Biochemist: This site on a bacterial ModE family transcriptional regulator mixes aromatic rings and a leucine with arginines and an aspartate, beside a glycine-rich loop. How does a 76-residue minibinder cover the greasy parts while accommodating the charges?

The target sequence is MARLKLKIQLYCGDEIAMGPGKADLLDAITREGSISGAGRALGMSYRRAWLLVDTMNRCFRSPLVETHPGGGQAAGAKLTEEGERALAAYRSLSEQVEGGVPGTSFETLETSIRRAPLTRD

The starting binder is GFDPLRFIEREMGLAFAADPRSSVYYALRDLRRNYRSGRASEEDAREWLRGFYVGAPDSEFSPSDREAKEELRRAL

Structure prediction before any mutation:
């Protein structure tokens, strides 16, 4: 069976407010209790994780992540109530979209794709 | 020696001039606020700067921002 990856991105102007990477980051912040720990768990730098959080907090009407000031990159972080709602809504939306994938269009593509690409000499 | 506040304010100016909506500008502004208020010590500020710049790969930086990263690598 061909692997299907769906990337659902929601925009605020020219910026991506929410998407798979940002949703994964919110989950990781819940587990790890800090942006730096979440970044490490996902294999991204503290800088990258911080900038993704900043984008979400600027795009949503209320912040999704709150941090404790002062304490360097190890400072604590958690989702706000809005962050929890946004993450749950994004996951539900993703499930909804995936539920619509089965059908003749997907089957046509799946049966047309090799199990592995042809090798080149 | 290295002066965290001077570095922060210089880089805020550069980031704002490049893009008034710069996330880097706001990150540095927040650090400056915490440092000036005493909520972040000088060591906290240095640790944050080290993580934000030195701890990220070169590919995350424009050429000019890479100079800032290298300055911190030498100073911290």
């Amino acid at each position: 069976m061909a692997r299907l990856k769906l990337k659902i991105q929601l925009y605020c102007g020219d910026e991506i407010a929410m998407g798979p990477g940002k949703a994964d980051l919110l989950d990781a912040i819940t587990r790890e209790g800090s942006i730096s720990g979440a970044g490490r768990a996902l294999g991204m730098s503290y800088r990258r994780a911080w900038l993704l959080v900043d984008t979400m907090n600027r795009c949503f009407r209320s912040p999704l992540v709150e941090t404790h000031p002062g304490g360097g990159q190890a400072a604590g972080a958690k989702l706000t109530e809005e962050g929890e709602r946004a993450l749950a809504a994004y996951r539900s939306l993703s499930e909804q979209v995936e539920g619509g994938v089965p059908g003749t269009s997907f089957e046509t593509l799946e049966t047309s794709i090799r199990r592995a690409p042809l090798t080149r000499d | 020696g290295f002066d965290p506040l001077r570095f922060i304010e210089r880089e805020m100016g550069l980031a704002f001039a490049a893009d008034p909506r710069s996330s880097v500008y706001y990150a540095l502004r927040d650090l400056r606020r915490n440092y000036r208020s005493g909520r972040a010590s000088e060591e906290d500020a240095r640790e944050w700067l080290r993580g934000f710049y030195v701890g990220a790969p070169d590919s995350e930086f424009s050429p000019s921002d890479r100079e800032a990263k290298e300055e911190l690598r030498r100073a911290l």

Structural biologist: Every structure and every change in binding I describe is computed, not measured. Each trial mutates the incumbent, the best binder so far, and is compared with it.

Biochemist: What about histidine in place of Glu47, isoleucine in place of Phe52 and asparagine in place of Glu60?

Structural biologist: Glu47 grazes target Gly72 and Gln73, Phe52 rests against target Arg47, Trp50 and Leu51, and Glu60 hydrogen-bonds to target Ser45. Predicted affinity decreases sharply. No reliable complex emerges, and no single mutation can be blamed.

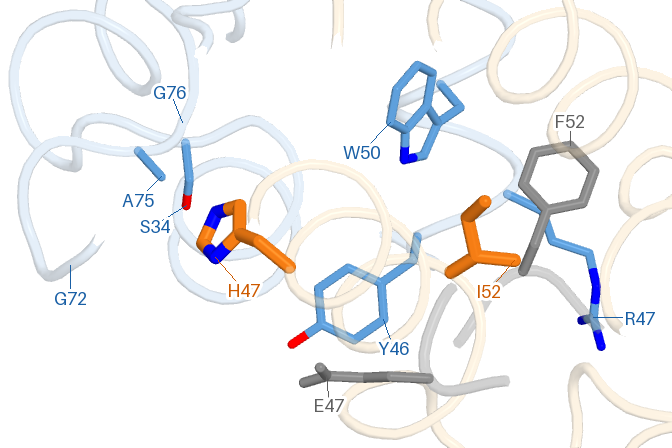
Isoleucine in place of Phe52 and histidine in place of Glu47 near target Arg47, Trp50 and Gly72, with old side chains gray, new ones orange and target residues blue. Here and below, any dashes link polar atoms that lie close in one sampled model; only those that persist from model to model count as bonds in the text.

Biochemist: And valine in place of Ala27?

Structural biologist: Ala27, in the binder's second helix, touches target Trp50. Computed binding holds about level, so alanine stays. The binder docks differently, with valine against target Leu51, perhaps trading one contact for another.

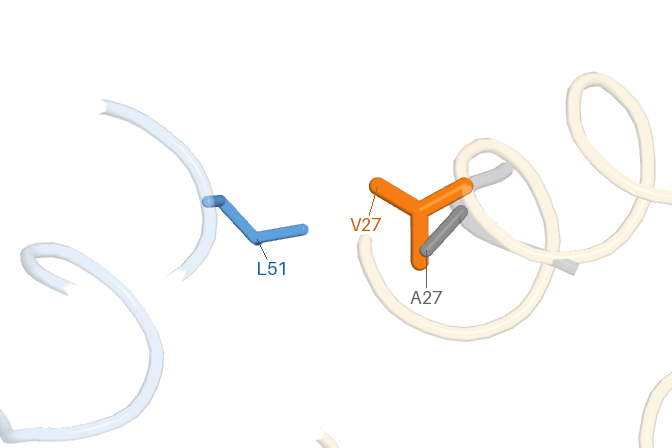
Valine in place of Ala27 near target Leu51, with the old binder laid onto the new pose.

Biochemist: Threonine in place of Trp48?

Structural biologist: This third-helix tryptophan lies against target Tyr46 and hydrogen-bonds to it. Computed binding goes far down. The docking becomes uncertain; threonine is probably too small to cover that ring.

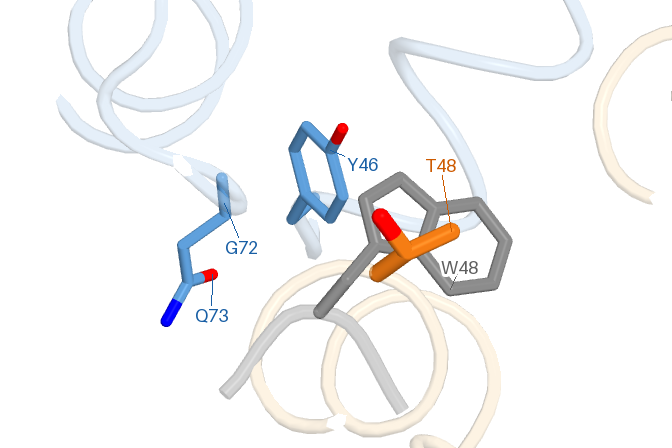
Threonine in place of Trp48, laid onto the earlier pose, near target Tyr46, Gly72 and Gln73.

Biochemist: What does serine in place of Ala56 do?

Structural biologist: Ala56, in a binder loop, nestles against target Arg47. Predicted affinity decreases greatly. There is no dependable structure, but a hydroxyl may be costly to bury against the arginine's hydrocarbon stem.

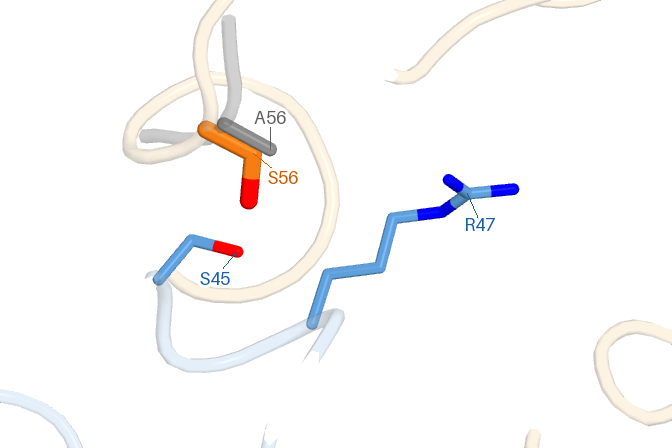
Serine in place of Ala56 near target Ser45 and Arg47.

Biochemist: Glycine in place of Arg21?

Structural biologist: This loop arginine has no lasting target contact. Computed binding goes down, and the placement becomes uncertain. The contacts don't explain it, though glycine might loosen the loop.

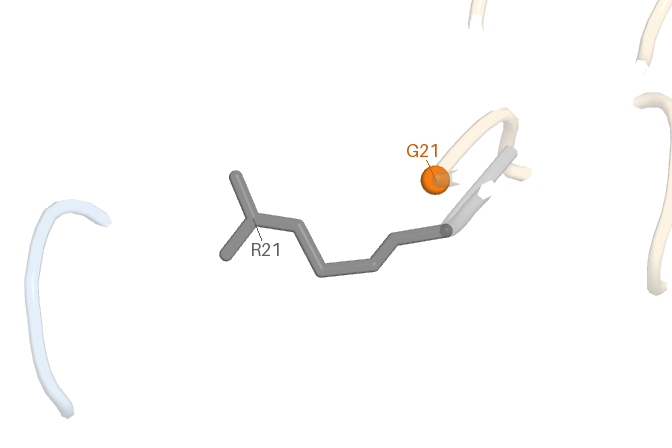
Glycine in place of Arg21, with no target residue close enough to draw.

Biochemist: How about threonine in place of Ser23, glycine in place of Ala56 and tyrosine in place of Phe61?

Structural biologist: Ser23, in the second helix, hydrogen-bonds to target Arg58, while loop residues Ala56 and Phe61 touch target Arg47. Predicted affinity decreases steeply, leaving no trustworthy pose. Packing around Arg47 may suffer, but the effects are entangled.

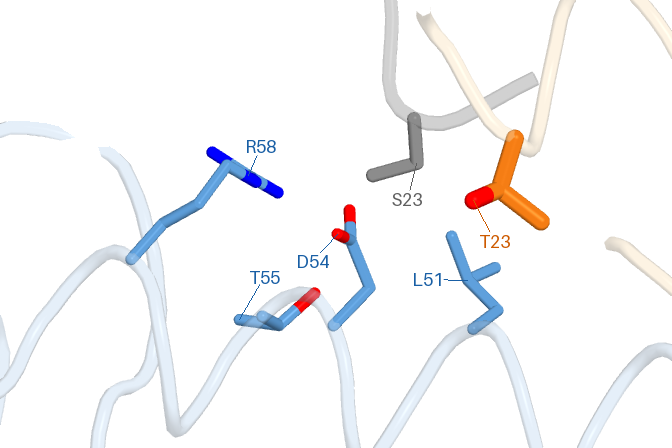
Threonine in place of Ser23 near target Leu51, Asp54, Thr55 and Arg58.

Biochemist: Glutamate in place of Arg39, serine in place of Phe52 and valine in place of Pro57?

Structural biologist: Loop residues Arg39 and Pro57 skim target Gly70 and Ser45, respectively; Phe52 covers target Arg47, Trp50 and Leu51. Computed binding goes down heavily, without a convincing complex. Losing the phenyl ring is one plausible cause.

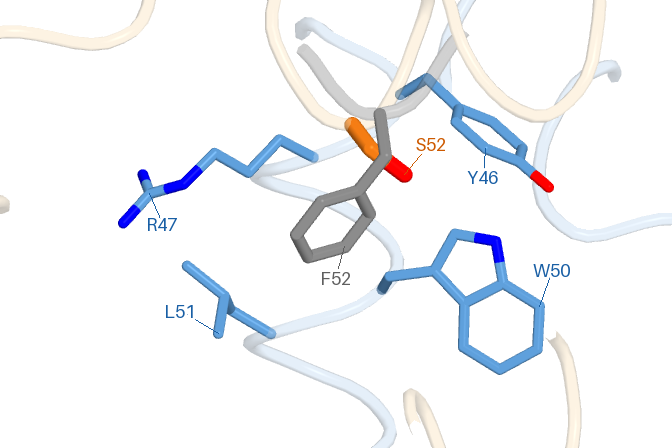
Serine in place of Phe52 near target Arg47, Trp50 and Leu51.

Biochemist: And tyrosine in place of Asn34?

Structural biologist: Asn34, in the second helix, has no consistent target partner. Predicted affinity is essentially unchanged, and the incumbent stays. Tyrosine reaches target Pro69, but that peripheral contact apparently adds little.

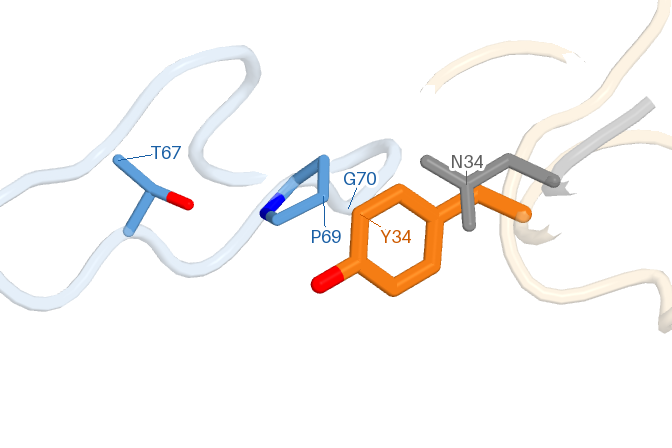
Tyrosine in place of Asn34 near target Thr67, Pro69 and Gly70.

Biochemist: Glutamine in place of Pro57?

Structural biologist: Pro57 only brushes target Ser45. Predicted affinity decreases markedly, and the docking is unresolved. Proline's rigidity may shape the binder loop carrying Ala56, Glu60 and Phe61.

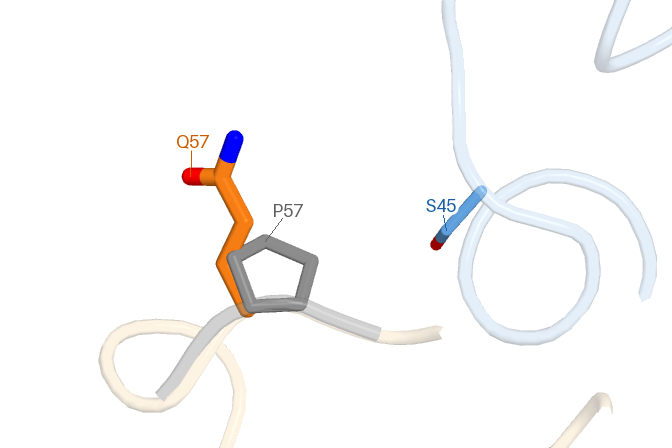
Glutamine in place of Pro57 near target Ser45.

Biochemist: What happens with tyrosine in place of Ser23, histidine in place of Phe52 and aspartate in place of Glu60?

Structural biologist: Ser23 and Glu60 hydrogen-bond to target Arg58 and Ser45, respectively, and Phe52 meets the patch around target Trp50. Computed binding goes far down, with no credible arrangement. Crowding, added polarity or shorter reach could each contribute.

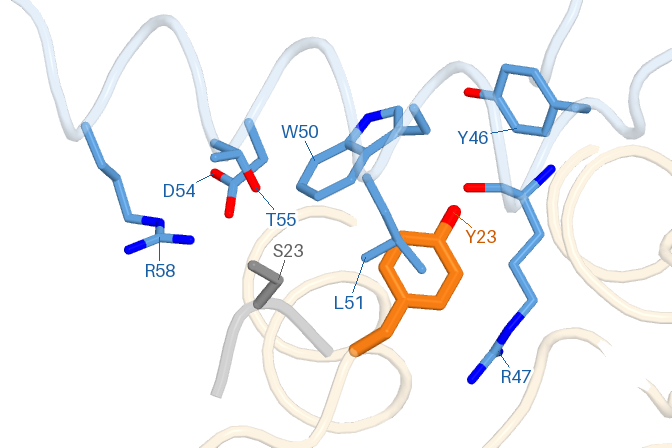
Tyrosine in place of Ser23, laid onto the earlier pose, near target Leu51, Asp54 and Arg58.

Biochemist: Leucine in place of Phe52, alone?

Structural biologist: From the third helix, Phe52 spans target Arg47, Trp50 and Leu51. Predicted affinity decreases sharply. No firm pose remains, suggesting that hydrophobicity without a broad, flat ring is insufficient.

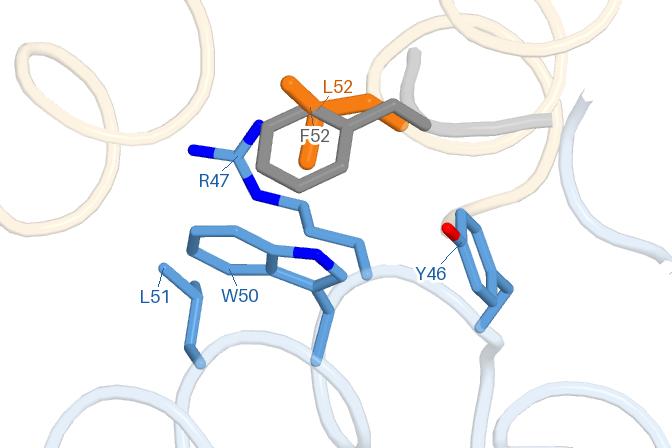
Leucine in place of Phe52, laid onto the earlier pose, near target Arg47, Trp50 and Leu51.

Biochemist: Proline in place of Arg39, histidine in place of Ala56 and glutamine in place of Glu60?

Structural biologist: Arg39 grazes target Gly70, Ala56 touches target Arg47, and Glu60 hydrogen-bonds to target Ser45. Computed binding goes down a long way. The new contacts are uncertain; histidine may crowd Arg47, and glutamine removes a potentially helpful charge.

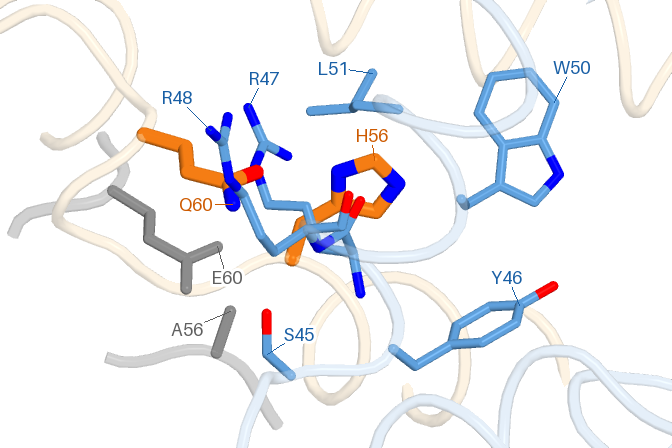
Glutamine in place of Glu60 and histidine in place of Ala56, laid onto the earlier pose, near target Ser45, Arg47 and Arg48.

Biochemist: Take tyrosine in place of Ala27, threonine in place of Asp44 and glutamate in place of Ala56.

Structural biologist: The alanines meet target Trp50 and Arg47, respectively, while third-helix Asp44 skims target Gly71 and Gly72. Predicted affinity decreases greatly, and the binder cannot be placed reliably. Either alanine's space may be too tight for its replacement.

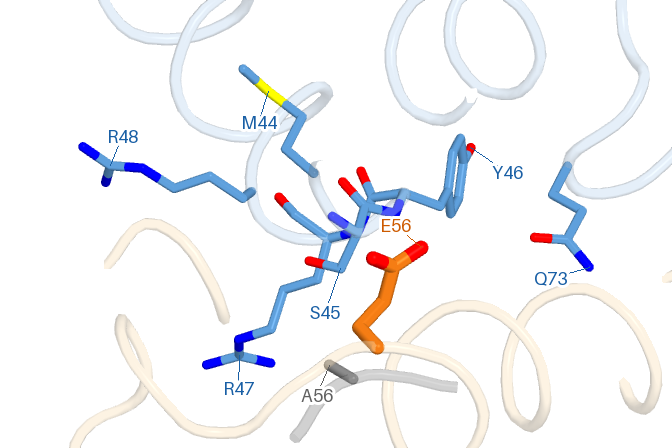
Glutamate in place of Ala56, laid onto the earlier pose, near target Ser45, Arg47 and Arg48.

Biochemist: Methionine in place of Ala27, lysine in place of Ala40 and tyrosine in place of Phe61?

Structural biologist: Ala27 contacts target Trp50, loop residue Ala40 brushes target Gly70, and Phe61 leans on target Arg47. Computed binding goes down steeply, with no clear docking. All three mutations add bulk, which may not fit.

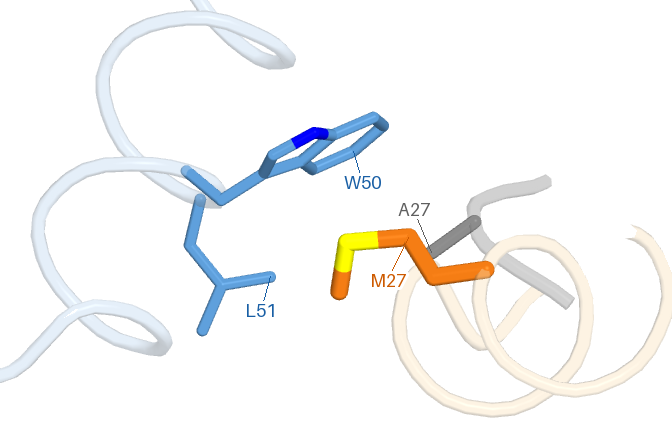
Methionine in place of Ala27 near target Trp50 and Leu51.

Biochemist: Tyrosine in place of Asp30, isoleucine in place of Ala40 and phenylalanine in place of Trp48?

Structural biologist: Second-helix Asp30 grazes target Trp50, Ala40 brushes target Gly70, and Trp48 touches and hydrogen-bonds to target Tyr46. Predicted affinity increases, making this the incumbent.

Tyr30 lies against target Trp50 and hydrogen-bonds to target Thr67, and Ile40 meets target Pro69. Phe48 gives up the hydrogen bond but contacts both Tyr46 and Trp50. Elsewhere, binder Ser23 gains contact with target Leu51, and binder Phe52 gains a backbone hydrogen bond with target Arg47. Better coverage of nonpolar surface probably helps, though the credit belongs to the set.

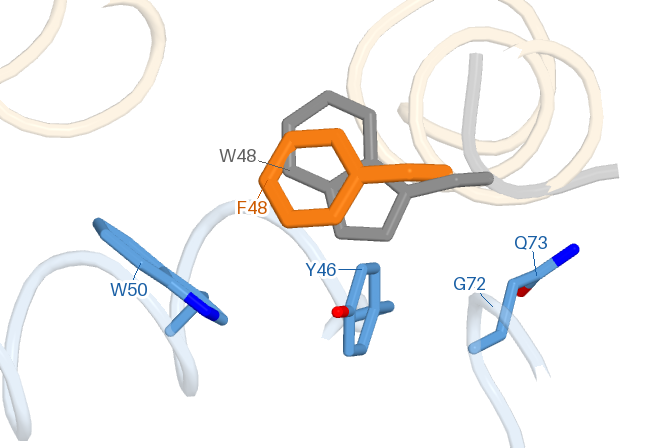
Phenylalanine in place of Trp48 near target Tyr46 and Trp50.

Biochemist: On that incumbent, what about isoleucine in place of Phe52?

Structural biologist: Phe52 has that backbone bond and still covers target Arg47, Trp50 and Leu51. Computed binding goes far down, leaving no dependable complex. Like leucine, isoleucine probably cannot reproduce the ring's fit.

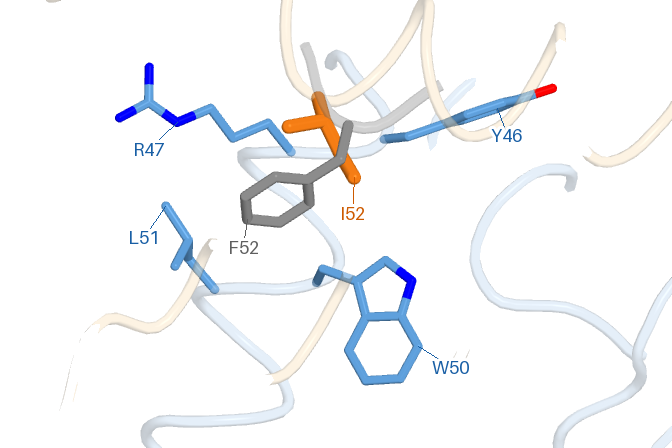
Isoleucine in place of Phe52 near target Arg47, Trp50 and Leu51.

Biochemist: And valine in place of Ala27 in this background?

Structural biologist: Ala27 still touches target Trp50. Predicted affinity increases greatly, and this becomes the incumbent. Valine contacts target Trp50 and Asp54, binder Ser23 also settles against Asp54, and binder Arg21 gains a backbone hydrogen bond with target Arg58. The same mutation is neutral in the starting binder, so the three retained changes may support a pose where valine's extra methyl groups fill a gap.

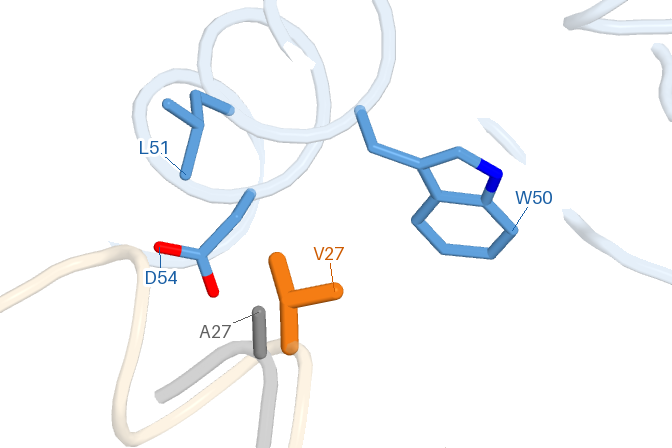
Valine in place of Ala27 near target Trp50, Leu51 and Asp54.

Biochemist: Leucine in place of Glu60?

Structural biologist: This loop glutamate hydrogen-bonds to target Ser45. Computed binding goes down sharply, without a reliable pose. Leucine's side chain cannot make that bond, and losing a negative charge near target Arg47 and Arg48 may also hurt.

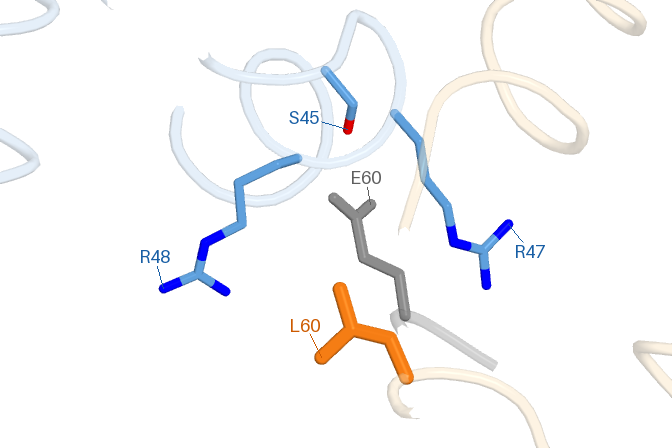
Leucine in place of Glu60, laid onto the earlier pose, near target Ser45, Arg47 and Arg48.

Biochemist: Tyrosine in place of Gly55?

Structural biologist: Gly55, in the third helix, lightly touches target Ser45. Predicted affinity stays about the same, so the incumbent stands. Tyrosine finds no steady partner and probably faces solvent.

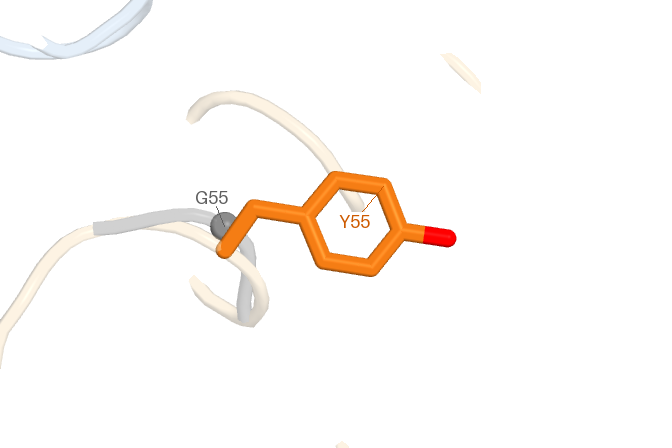
Tyrosine in place of Gly55, with no target residue close enough to draw.

Biochemist: Which design comes out best overall?

Structural biologist: The one carrying Val27, Tyr30, Ile40 and Phe48, whose predicted affinity is far above the start's and whose interface is confidently modelled.

Its sequence is GFDPLRFIEREMGLAFAADPRSSVYYVLRYLRRNYRSGRISEEDAREFLRGFYVGAPDSEFSPSDREAKEELRRAL

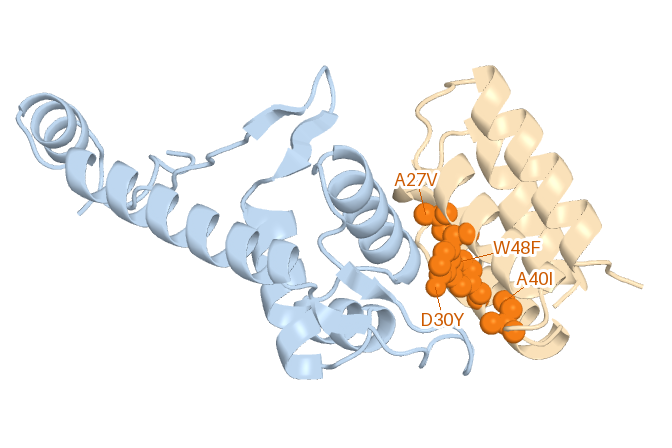
The whole final complex, with the target pale blue, the binder pale orange and side chains that differ from the start as orange spheres.

Biochemist: So what does this target want from a binder?

Structural biologist: The predictions favor nonpolar side chains surrounding target Trp50: binder Phe52, which also covers target Arg47 and Leu51, Phe48, which reaches target Tyr46, and Tyr30, whose hydroxyl suits target Thr67. Phe48 and Tyr30 are supported only as a set with Ile40, against target Pro69, and compact Val27 helps once that set is present.

Around this core, they favor keeping binder Ala56 small and nonpolar and Phe61 against target Arg47, with binder Glu60 hydrogen-bonding to target Ser45 and binder Ser23 to target Asp54, Thr55 and Arg58, although no trial isolates Ser23 or Phe61. They also favor retaining binder Pro57 and Arg21, the latter forming a salt bridge with target Asp14 in the final model.

In the binder, they argue against aliphatic replacements for Phe52, a small polar residue at 48, a hydroxyl at 56 and a greasy residue at 60, and against assuming that a loop residue with little target contact is free to change.